# Design review: a minibinder for a Glaesserella parasuis repeat protein

The target was a tetratricopeptide repeat protein from Glaesserella parasuis, or possibly one domain of it. Its binding site ran across several helices and adjoining loops, mixing aromatic and aliphatic surfaces with polar and charged side chains.

Target sequence: MTLRKTLLSTLLLSFAIASNVYAETAEEKFNRAYQYIEQENYQVAFPLFKELAEQGVAQAQAILGLMYKEGDGVKQNYHQAFKWFQKAAEQGDKNAQLYLGFMYYDGEGVRQDYHQAAKWFQKAAEQGDVMAQNNLGVMYSDGQSVRQDYHQAVKWYQKRRNKGTHRLNLI

Starting binder, 71 residues with three helices: MDDRELIREARGMSLEEMEEVAEELIEQFNKRLAPPFRPDDPASRERWADMKFIAKVQFLIDLRRERERSA

The predicted pose of the binder on its target:
């Protein structure tokens, strides 16, 4: 066994290790985890999304929050759902901002707080989230947690409605 | 049909079909906007649940769009 043969084997092993273990990106792991969600294989998906969420991937944090909220692949835990949605929402994830608003509104995993709910719905609505726009319209119309303001209520209802009817008008 | 079955059907749709379903759900929801929300009213709780269902469908749409953009 020559030194050349040993060196070649070491290089090939290093190549195999790099391509096999260290080549998987966060995006590739996300795609694998997502495929398990599509198959309703939540117990396999959960640890993968947990790893990605711990690495700071905002979409994985939002998905992990939803999995805890629904009890998908993990025992339902509203406190954990709130914690992960908060991390994703602070990174600007629109869906996490919307769900954080719902959790504050319902008092799930956090003490009910309509002012915080309105704050997070506002952030999601500013990113074009239609359900957040609708919820703000309701809250301004009712004066719940915000000063009643029919001008603001009309603004948010019209923005939501125009988005839907705009498509119909183009047909 | 419960929400899990509806979500499963949504997963079988193309992205364009999912977007059309979400737009129709939002339109039907908007047609039912009526008196102020009251947490102790069963109709208000049903509308709140419908809002959450639509939000979940939109979450799935956003995820699929991002995956198709990344592909």
């Amino acid at each position: 066994m020559t030194l050349r043969k040993t060196l070649l084997s070491t290089l090939l092993l290093s190549f195999a290790i790099a391509s096999n273990v260290y080549a998987e990106t966060a995006e590739e792991k996300f795609n694998r985890a997502y495929q398990y969600i599509e198959q309703e294989n939540y117990q396999v998906a959960f640890p993968l999304f947990k790893e990605l969420a711990e690495q700071g991937v905002a979409q994985a944090q939002a998905i992990l929050g939803l999995m805890y909220k629904e009890g998908d692949g993990v025992k339902q835990n509203y406190h954990q759902a709130f914690k992960w949605f908060q991390k994703a929402a602070e990174q600007g994830d629109k869906n996490a901002q919307l769900y954080l608003g719902f959790m504050y509104y319902d008092g799930e995993g956090v003490r009910q707080d309509y002012h915080q709910a309105a704050k997070w719905f506002q952030k999601a609505a500013e990113q074009g989230d239609v359900m957040a726009q609708n919820n703000l319209g309701v809250m301004y119309s009712d004066g719940q947690s915000v000063r009643q303001d029919y001008h603001q209520a009309v603004k948010w209802y019209q923005k939501r409605r125009n988005k839907g009817t705009h498509r119909l008008n183009l047909i | 049909m419960d929400d899990r079955e509806l979500i499963r059907e949504a997963r079988g749709m193309s992205l364009e079909e999912m977007e059309e379903v979400a737009e129709e759900l939002i339109e039907q929801f908007n047609k039912r906007l009526a008196p102020p929300f009251r947490p102790d009213d069963p109709a208000s709780r049903e509308r709140w649940a419908d809002m959450k269902f639509i939000a979940k469908v939109q979450f799935l749409i956003d995820l699929r769009r991002e995956r198709e953009r990344s592909a």

All structures and outcomes here were computed, so every change in binding is a prediction rather than a measurement. Each variant was built on the baseline, the best design up to that point, and its substitutions were carried forward only if it surpassed that baseline. Substitutions always refer to the binder.

## 1. Met51→Ile and Arg67→Gln

In the binder's third helix, Met51 lay against target Met131, while Arg67 hydrogen-bonded to target Asn31 and rested on Tyr34. The variant was a far poorer predicted binder. It could not be placed reliably on the target, so there were no contacts to show which substitution was responsible.

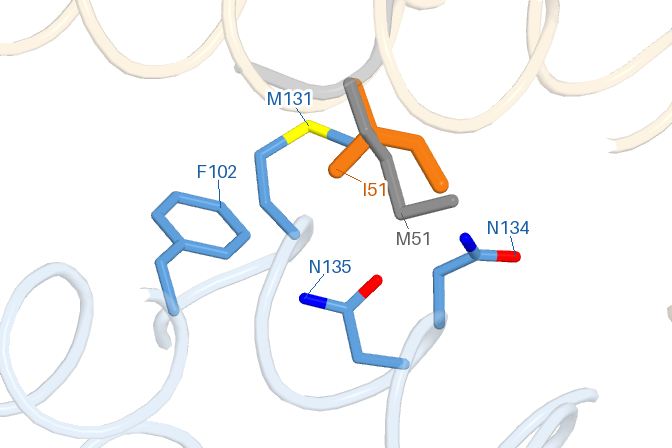
Met51→Ile, with the old side chain in gray, the new one in orange, and target Phe102, Met131, Asn134 and Asn135 in blue. Each close-up shows one of several predicted models, with close polar atoms joined by dashes; the description keeps to bonds found in a majority of the models.

## 2. Gly12→Lys, Ile54→Leu and Arg67→Gln

Binder Gly12, in the first helix, had no lasting contact. In the third, Ile54 touched target Met131, and Arg67 met target Asn31 and Tyr34. The modelled interface deteriorated. Lys12 stayed free, Leu54 and Gln67 kept their predecessors' partners, and Gln67 added target Phe30. The binder shifted position, but these contacts did not explain the decline.

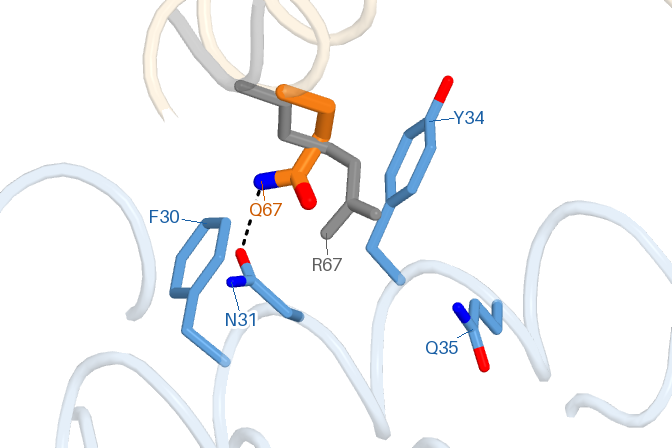
Arg67→Gln beside target Phe30, Asn31, Tyr34 and Gln35.

## 3. Lys56→His, Leu63→Ile and Ser70→Gln

Along the binder's third helix, Lys56 grazed target Glu70 and Tyr99, Leu63 contacted target Tyr34, Gln59 and Ile63, and Ser70 hydrogen-bonded to target Glu27. Together the substitutions were predicted to stabilize the complex, and they entered the baseline.

His56 settled against target Leu66, binder Ile63 gave up only Gln59, and Gln70 touched target Glu27 while hydrogen-bonding to Asn31. Binder Arg67 also gained a salt bridge to target Glu38. These additions may have outweighed some packing lost elsewhere, though no single substitution could be credited.

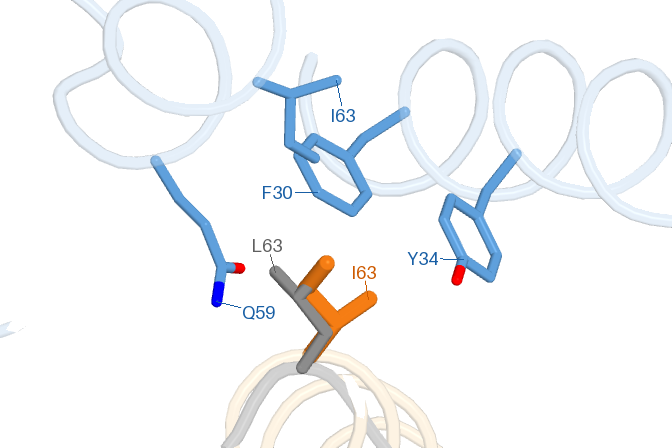
Leu63→Ile among target Phe30, Tyr34, Gln59 and Ile63.

## 4. Gly12→Lys and Leu33→Ala

Neither binder Gly12 nor Leu33, in the loop after the second helix, had a steady partner on the target. The variant was a better predicted binder and became the baseline. The new residues also lacked steady contacts, but binder Ile26 and Trp48 regained packing against target Val130 and Asp106, respectively. The effect was probably indirect, perhaps through a firmer helix without glycine or a resettled loop.

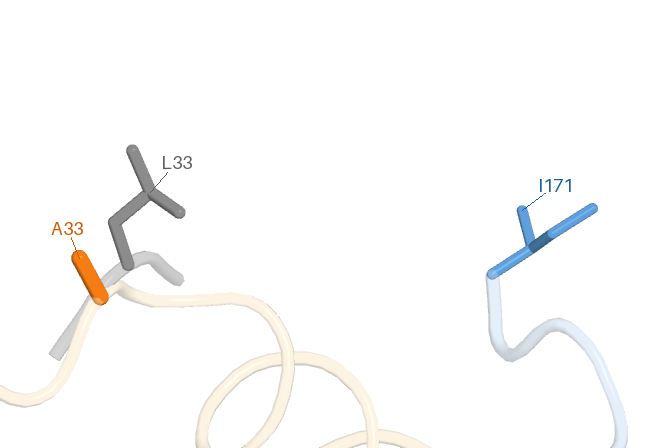
Leu33→Ala shown with target Ile171.

## 5. Arg11→Lys and Asp62→Glu

Binder Arg11, in the first helix, lay against target Ile37 and Glu38 and hydrogen-bonded to Tyr42. Asp62, in the third, formed a salt bridge with target Lys94 and a hydrogen bond with Asn95. The modelled interface deteriorated sharply.

Glu62 kept both interactions, whereas Lys11 kept only its hydrogen bond, and binder Arg8 lost its salt bridge to target Glu40. Conserving charge was not enough, possibly because arginine's broad tip or aspartate's shorter reach mattered.

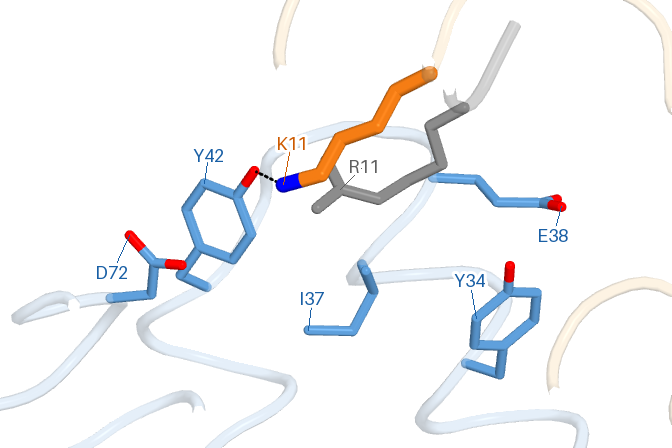
Arg11→Lys near target Tyr34, Ile37, Glu38 and Tyr42.

## 6. Gln58→Glu and Arg67→Asn

Binder Gln58, in the third helix, skimmed target Asn95, Asp129, Val130 and Met131, while Arg67 engaged target Asn31, Tyr34 and Glu38. The pair was predicted to destabilize the complex greatly. Glu58 brushed only Asn95, and the short, neutral Asn67 lost the Glu38 salt bridge while keeping its other partners. That loss, or repulsion between Glu58 and target Asp129, could account for the result.

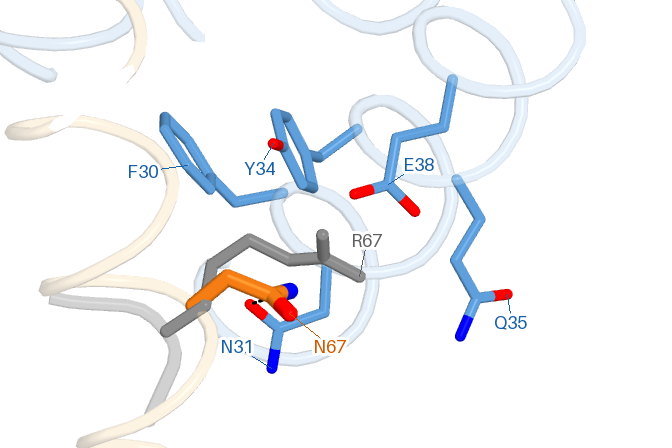
Arg67→Asn facing target Asn31, Tyr34 and Glu38.

## 7. Ser44→Trp and Glu66→Phe

Toward opposite ends of the binder's third helix, Ser44 had no persistent contact and Glu66 touched target Gln59. The modelled interface improved, and both substitutions were kept. Trp44 reached target Tyr105, and Phe66 lay against target Phe30 as well as Gln59. Binder Arg67 also picked up Phe30. Covering exposed target rings with large aromatic side chains probably helped, although the two contributions were not separated.

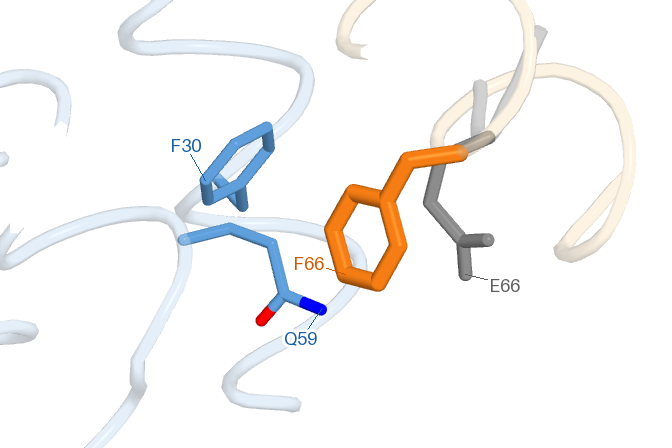
Glu66→Phe next to target Phe30 and Gln59.

## 8. Ala55→Leu and Phe59→Val

Midway along the binder's third helix, Ala55 sat against target Leu98 and Phe102, and Phe59 nestled among target Ala62, Ile63, Leu66, Asn95 and Tyr99. A much poorer predicted binder resulted.

Leu55 added target Asn95 and Tyr99, the only partners that Val59 retained, and binder Asp62 lost its salt bridge to target Lys94. Valine probably left a hydrophobic hollow unfilled, while leucine may have crowded the helix out of position.

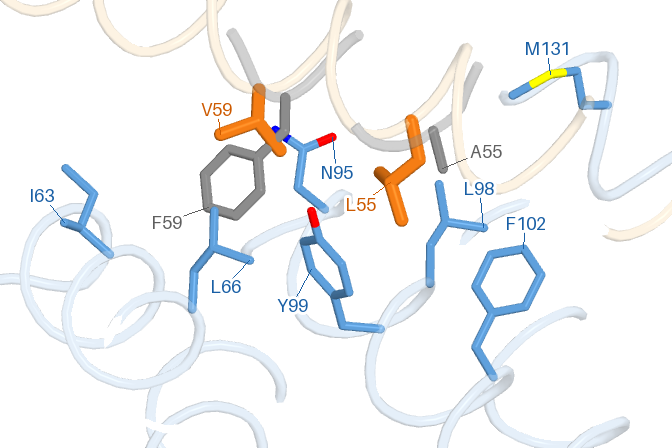
Ala55→Leu and Phe59→Val with target Ile63, Leu66, Asn95, Leu98, Tyr99 and Phe102.

## 9. Glu27→Asp and Ala71→Leu

Binder Glu27, in the second helix, only brushed target Gly164, and the terminal Ala71 scarcely reached target Glu27. Predicted binding was essentially unchanged, and the baseline stood. Neither new residue held a contact, suggesting that little had been at stake at either position.

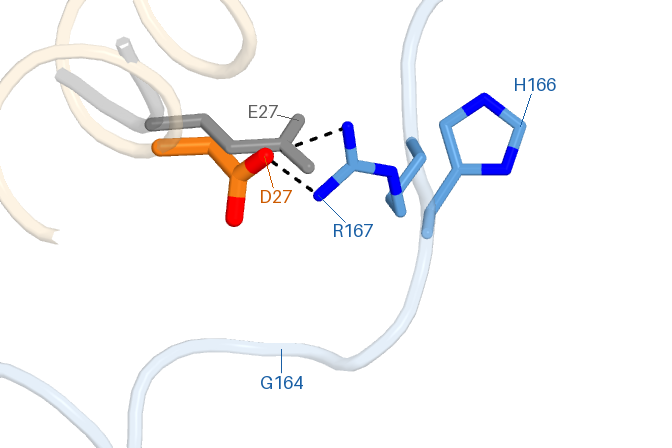
Glu27→Asp near target Gly164, His166 and Arg167.

## 10. Glu24→Asp and Ala55→Thr

Binder Glu24, in the second helix, leaned on target Leu168 and Leu170, and Ala55 on target Leu98 and Phe102. The variant was about as good a predicted binder as the baseline and was not adopted.

Asp24 largely withdrew, while Thr55 added target Tyr99. Gains around binder Phe37 may have offset losses at binder Phe29 and Asn30. Position 55 appeared to have room for a modestly larger residue.

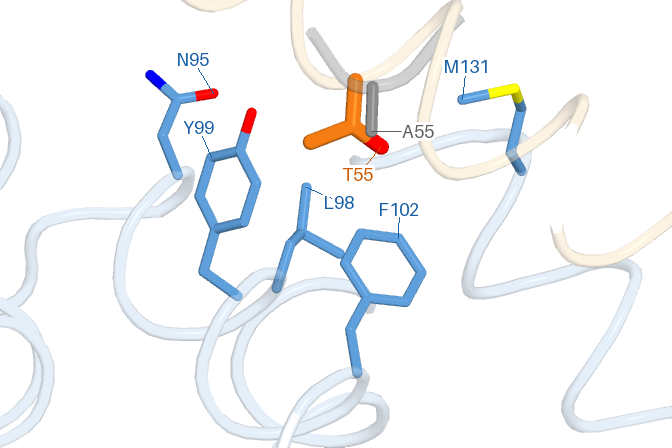
Ala55→Thr against target Leu98, Tyr99 and Phe102.

## 11. Glu23→Phe and Phe37→Pro

Binder Glu23, in the second helix, hydrogen-bonded to target His166 and touched Leu168. Phe37, in the following loop, contacted target Tyr105 and Gln144. These substitutions were predicted to stabilize the complex and joined the baseline.

Phe23 spread over target Asn162, Gly164 and His166, with a backbone hydrogen bond to Asn162, which binder Ile26 and Glu27 now also engaged. Pro37 met target Val138, Asp142 and Gln144. Either the ring's fit against the target loop or a stiffer binder loop could have helped.

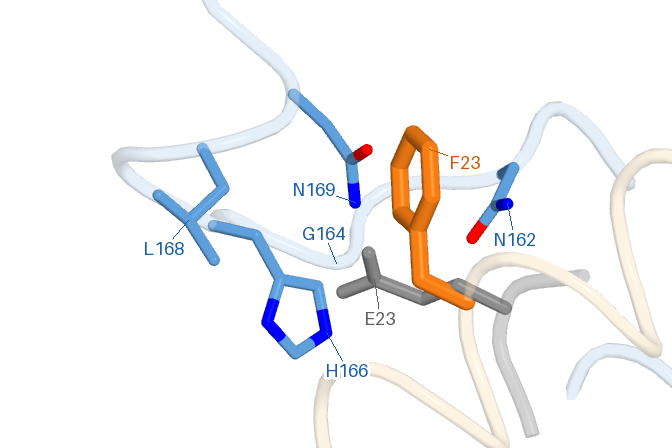
Glu23→Phe alongside target Asn162, Gly164 and His166.

## 12. Phe29→Tyr, Ile54→Phe and Ala55→Leu

Binder Phe29, in the second helix, touched target Asn134 and shared target Met131 with Ile54. Ala55 faced target Leu98 and Phe102. With all three enlarged, the modelled interface deteriorated severely.

Tyr29 lost Met131, Phe54 kept it, and Leu55 again added target Asn95 and Tyr99. Binder Arg11 lost packing farther away. Crowding was a plausible cause, since both variants containing Leu55 fared badly, but leucine was never tested alone.

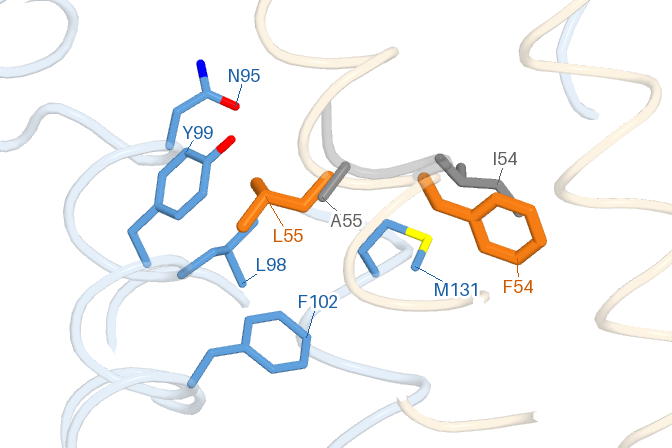
Ala55→Leu and Ile54→Phe among target Leu98, Tyr99, Phe102 and Met131.

## 13. Glu20→Asn and Arg67→Lys

Binder Glu20, in the second helix, touched target His166, and Arg67 engaged target Phe30, Asn31, Tyr34 and Glu38. The predicted stability of the complex held about level, leaving the baseline in place. Asn20 merely grazed target Arg167. Lys67 lost the Asn31 hydrogen bond but preserved the aromatic contacts and the Glu38 salt bridge, suggesting that length and positive charge were the useful features.

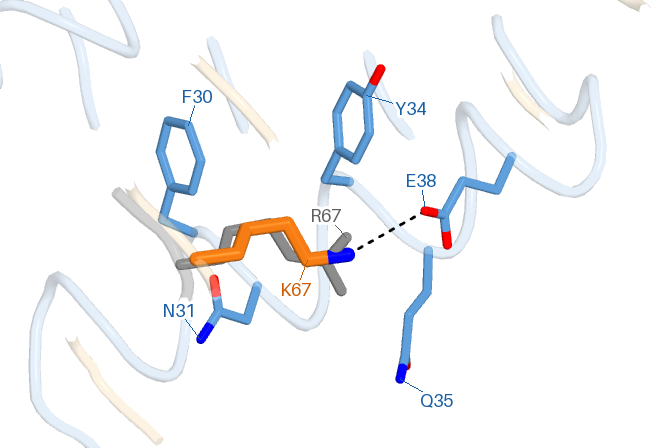
Arg67→Lys beside target Phe30, Asn31, Tyr34 and Glu38.

## 14. Arg4→Phe and Asp62→Ile

Binder Arg4, in the first helix, formed salt bridges with target Glu70 and Asp72, while Asp62 paired with target Lys94 and Asn95. This variant was a far poorer predicted binder. No dependable arrangement of the complex emerged. Replacing two charge-paired residues with hydrophobic ones may have left their partners uncompensated, but no contacts were available to confirm it.

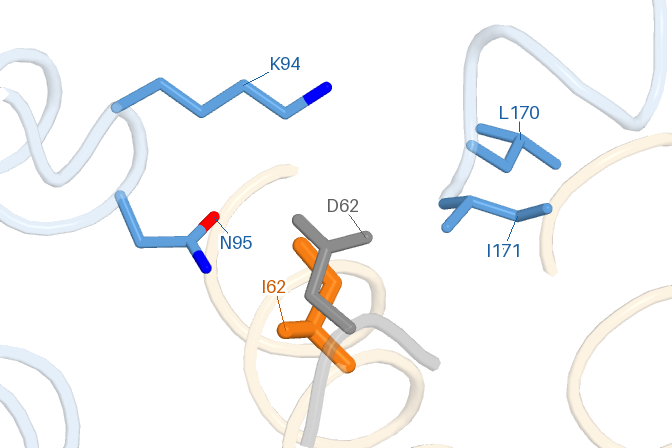
Asp62→Ile with target Lys94, Asn95, Leu170 and Ile171.

## 15. Glu19→Thr and Ile54→Met

Binder Glu19, in the second helix, made glancing contact with target His166, and Ile54 rested on target Met131. The substitutions were predicted to destabilize the complex. Thr19 brushed target Leu170 and Ile171, and Met54 stayed on Met131. Binder Phe23 and Ile26, however, lost target Asn162, and this loosening may have outweighed contacts gained elsewhere.

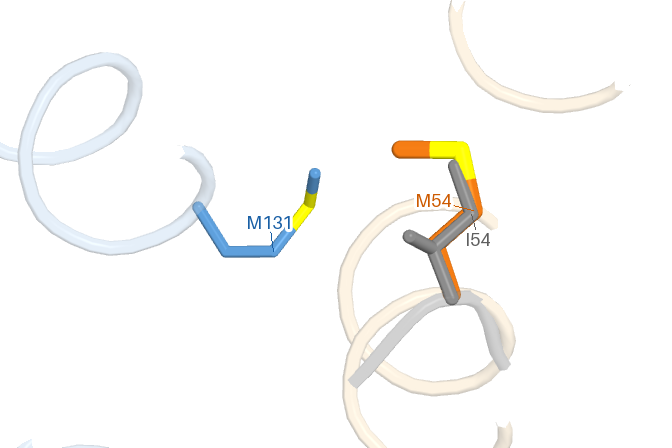
Ile54→Met next to target Met131.

## 16. Lys52→Tyr and Arg67→Thr

Binder Lys52, in the third helix, lay on target Phe102 and formed a salt bridge with Asp106, though close to the target's like-charged Lys69. Arg67 held target Phe30, Asn31, Tyr34 and Glu38. A large deterioration of the modelled interface followed.

Tyr52 contacted target Tyr99 and Phe102 and hydrogen-bonded to Asp106, while Thr67 kept only Phe30 and Asn31. Losing both salt bridges probably cost more than was recovered, even with binder Arg64 taking over target Glu38.

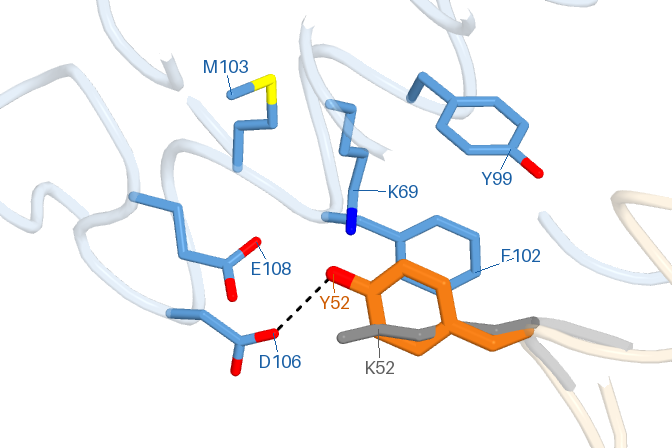
Lys52→Tyr among target Lys69, Tyr99, Phe102 and Asp106.

## 17. Glu20→Leu and Asn30→Thr

In the binder's second helix, Glu20 touched target His166, and Asn30 hydrogen-bonded to target Asn134 and Arg160. The result was a poorer predicted binder. Leu20 found no regular partner, Thr30 touched Arg160 without those hydrogen bonds, and binder Phe23 lost target Asn162 and Gly164. Threonine probably could not reproduce the bridging role of asparagine's amide, though Leu20 may have contributed.

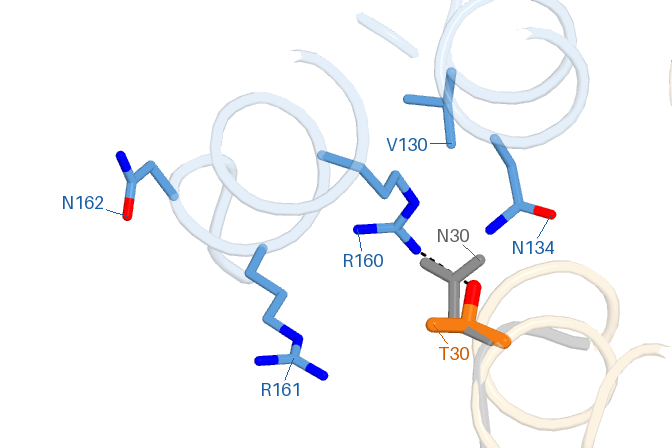
Asn30→Thr near target Asn134, Arg160 and Asn162.

## The resulting design

Variant 11 was the best overall and a far better predicted binder than the start. It carried Gly12→Lys, Glu23→Phe, Leu33→Ala, Phe37→Pro, Ser44→Trp, Lys56→His, Leu63→Ile, Glu66→Phe and Ser70→Gln, and its interface was modelled with confidence.

Final sequence: MDDRELIREARKMSLEEMEEVAFELIEQFNKRAAPPPRPDDPAWRERWADMKFIAHVQFLIDIRRFRERQA

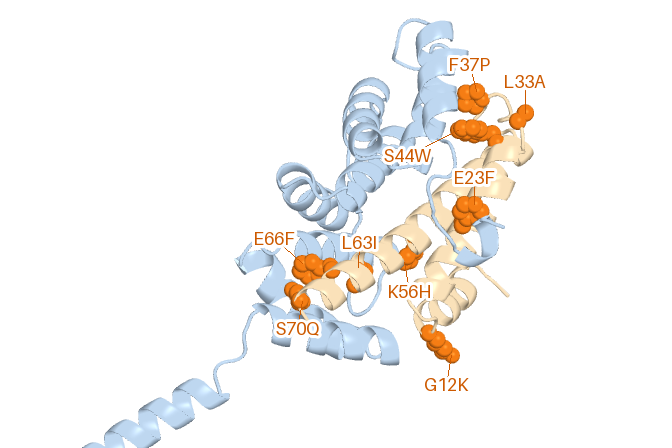
The final complex, with the target in pale blue, the binder in pale orange and side chains that differ from the start as orange spheres.

## What this target wants from a binder

Because substitutions came in groups, preferences at single positions remained inferences. The predictions favored a third helix with a closely fitted hydrophobic face: a large aromatic at 59 against target Ile63, Leu66 and Tyr99, a small residue at 55, and binder Trp48, Met51 and Ile54 over the patch around target Phe102 and Met131. Aromatics at 44 and 66 extended that face to target Tyr105 and Phe30.

Around it, the predictions favored complementary charges: binder arginines at 4, 8 and 11 toward target acids, Lys52 toward target Asp106, Asp62 toward target Lys94, and arginine or lysine at 67 toward target Glu38. Binder Phe23, the hydrogen-bonding Asn30 and Pro37 suited the target's C-terminal region.

The changes to avoid were those that accompanied poorer predicted binding: shrinking position 59, placing leucine at 55, replacing Ile54 or Asn30, and neutralizing the salt-bridging residues. Even swaps that preserved charge, made together at 11 and 62, were predicted to be costly.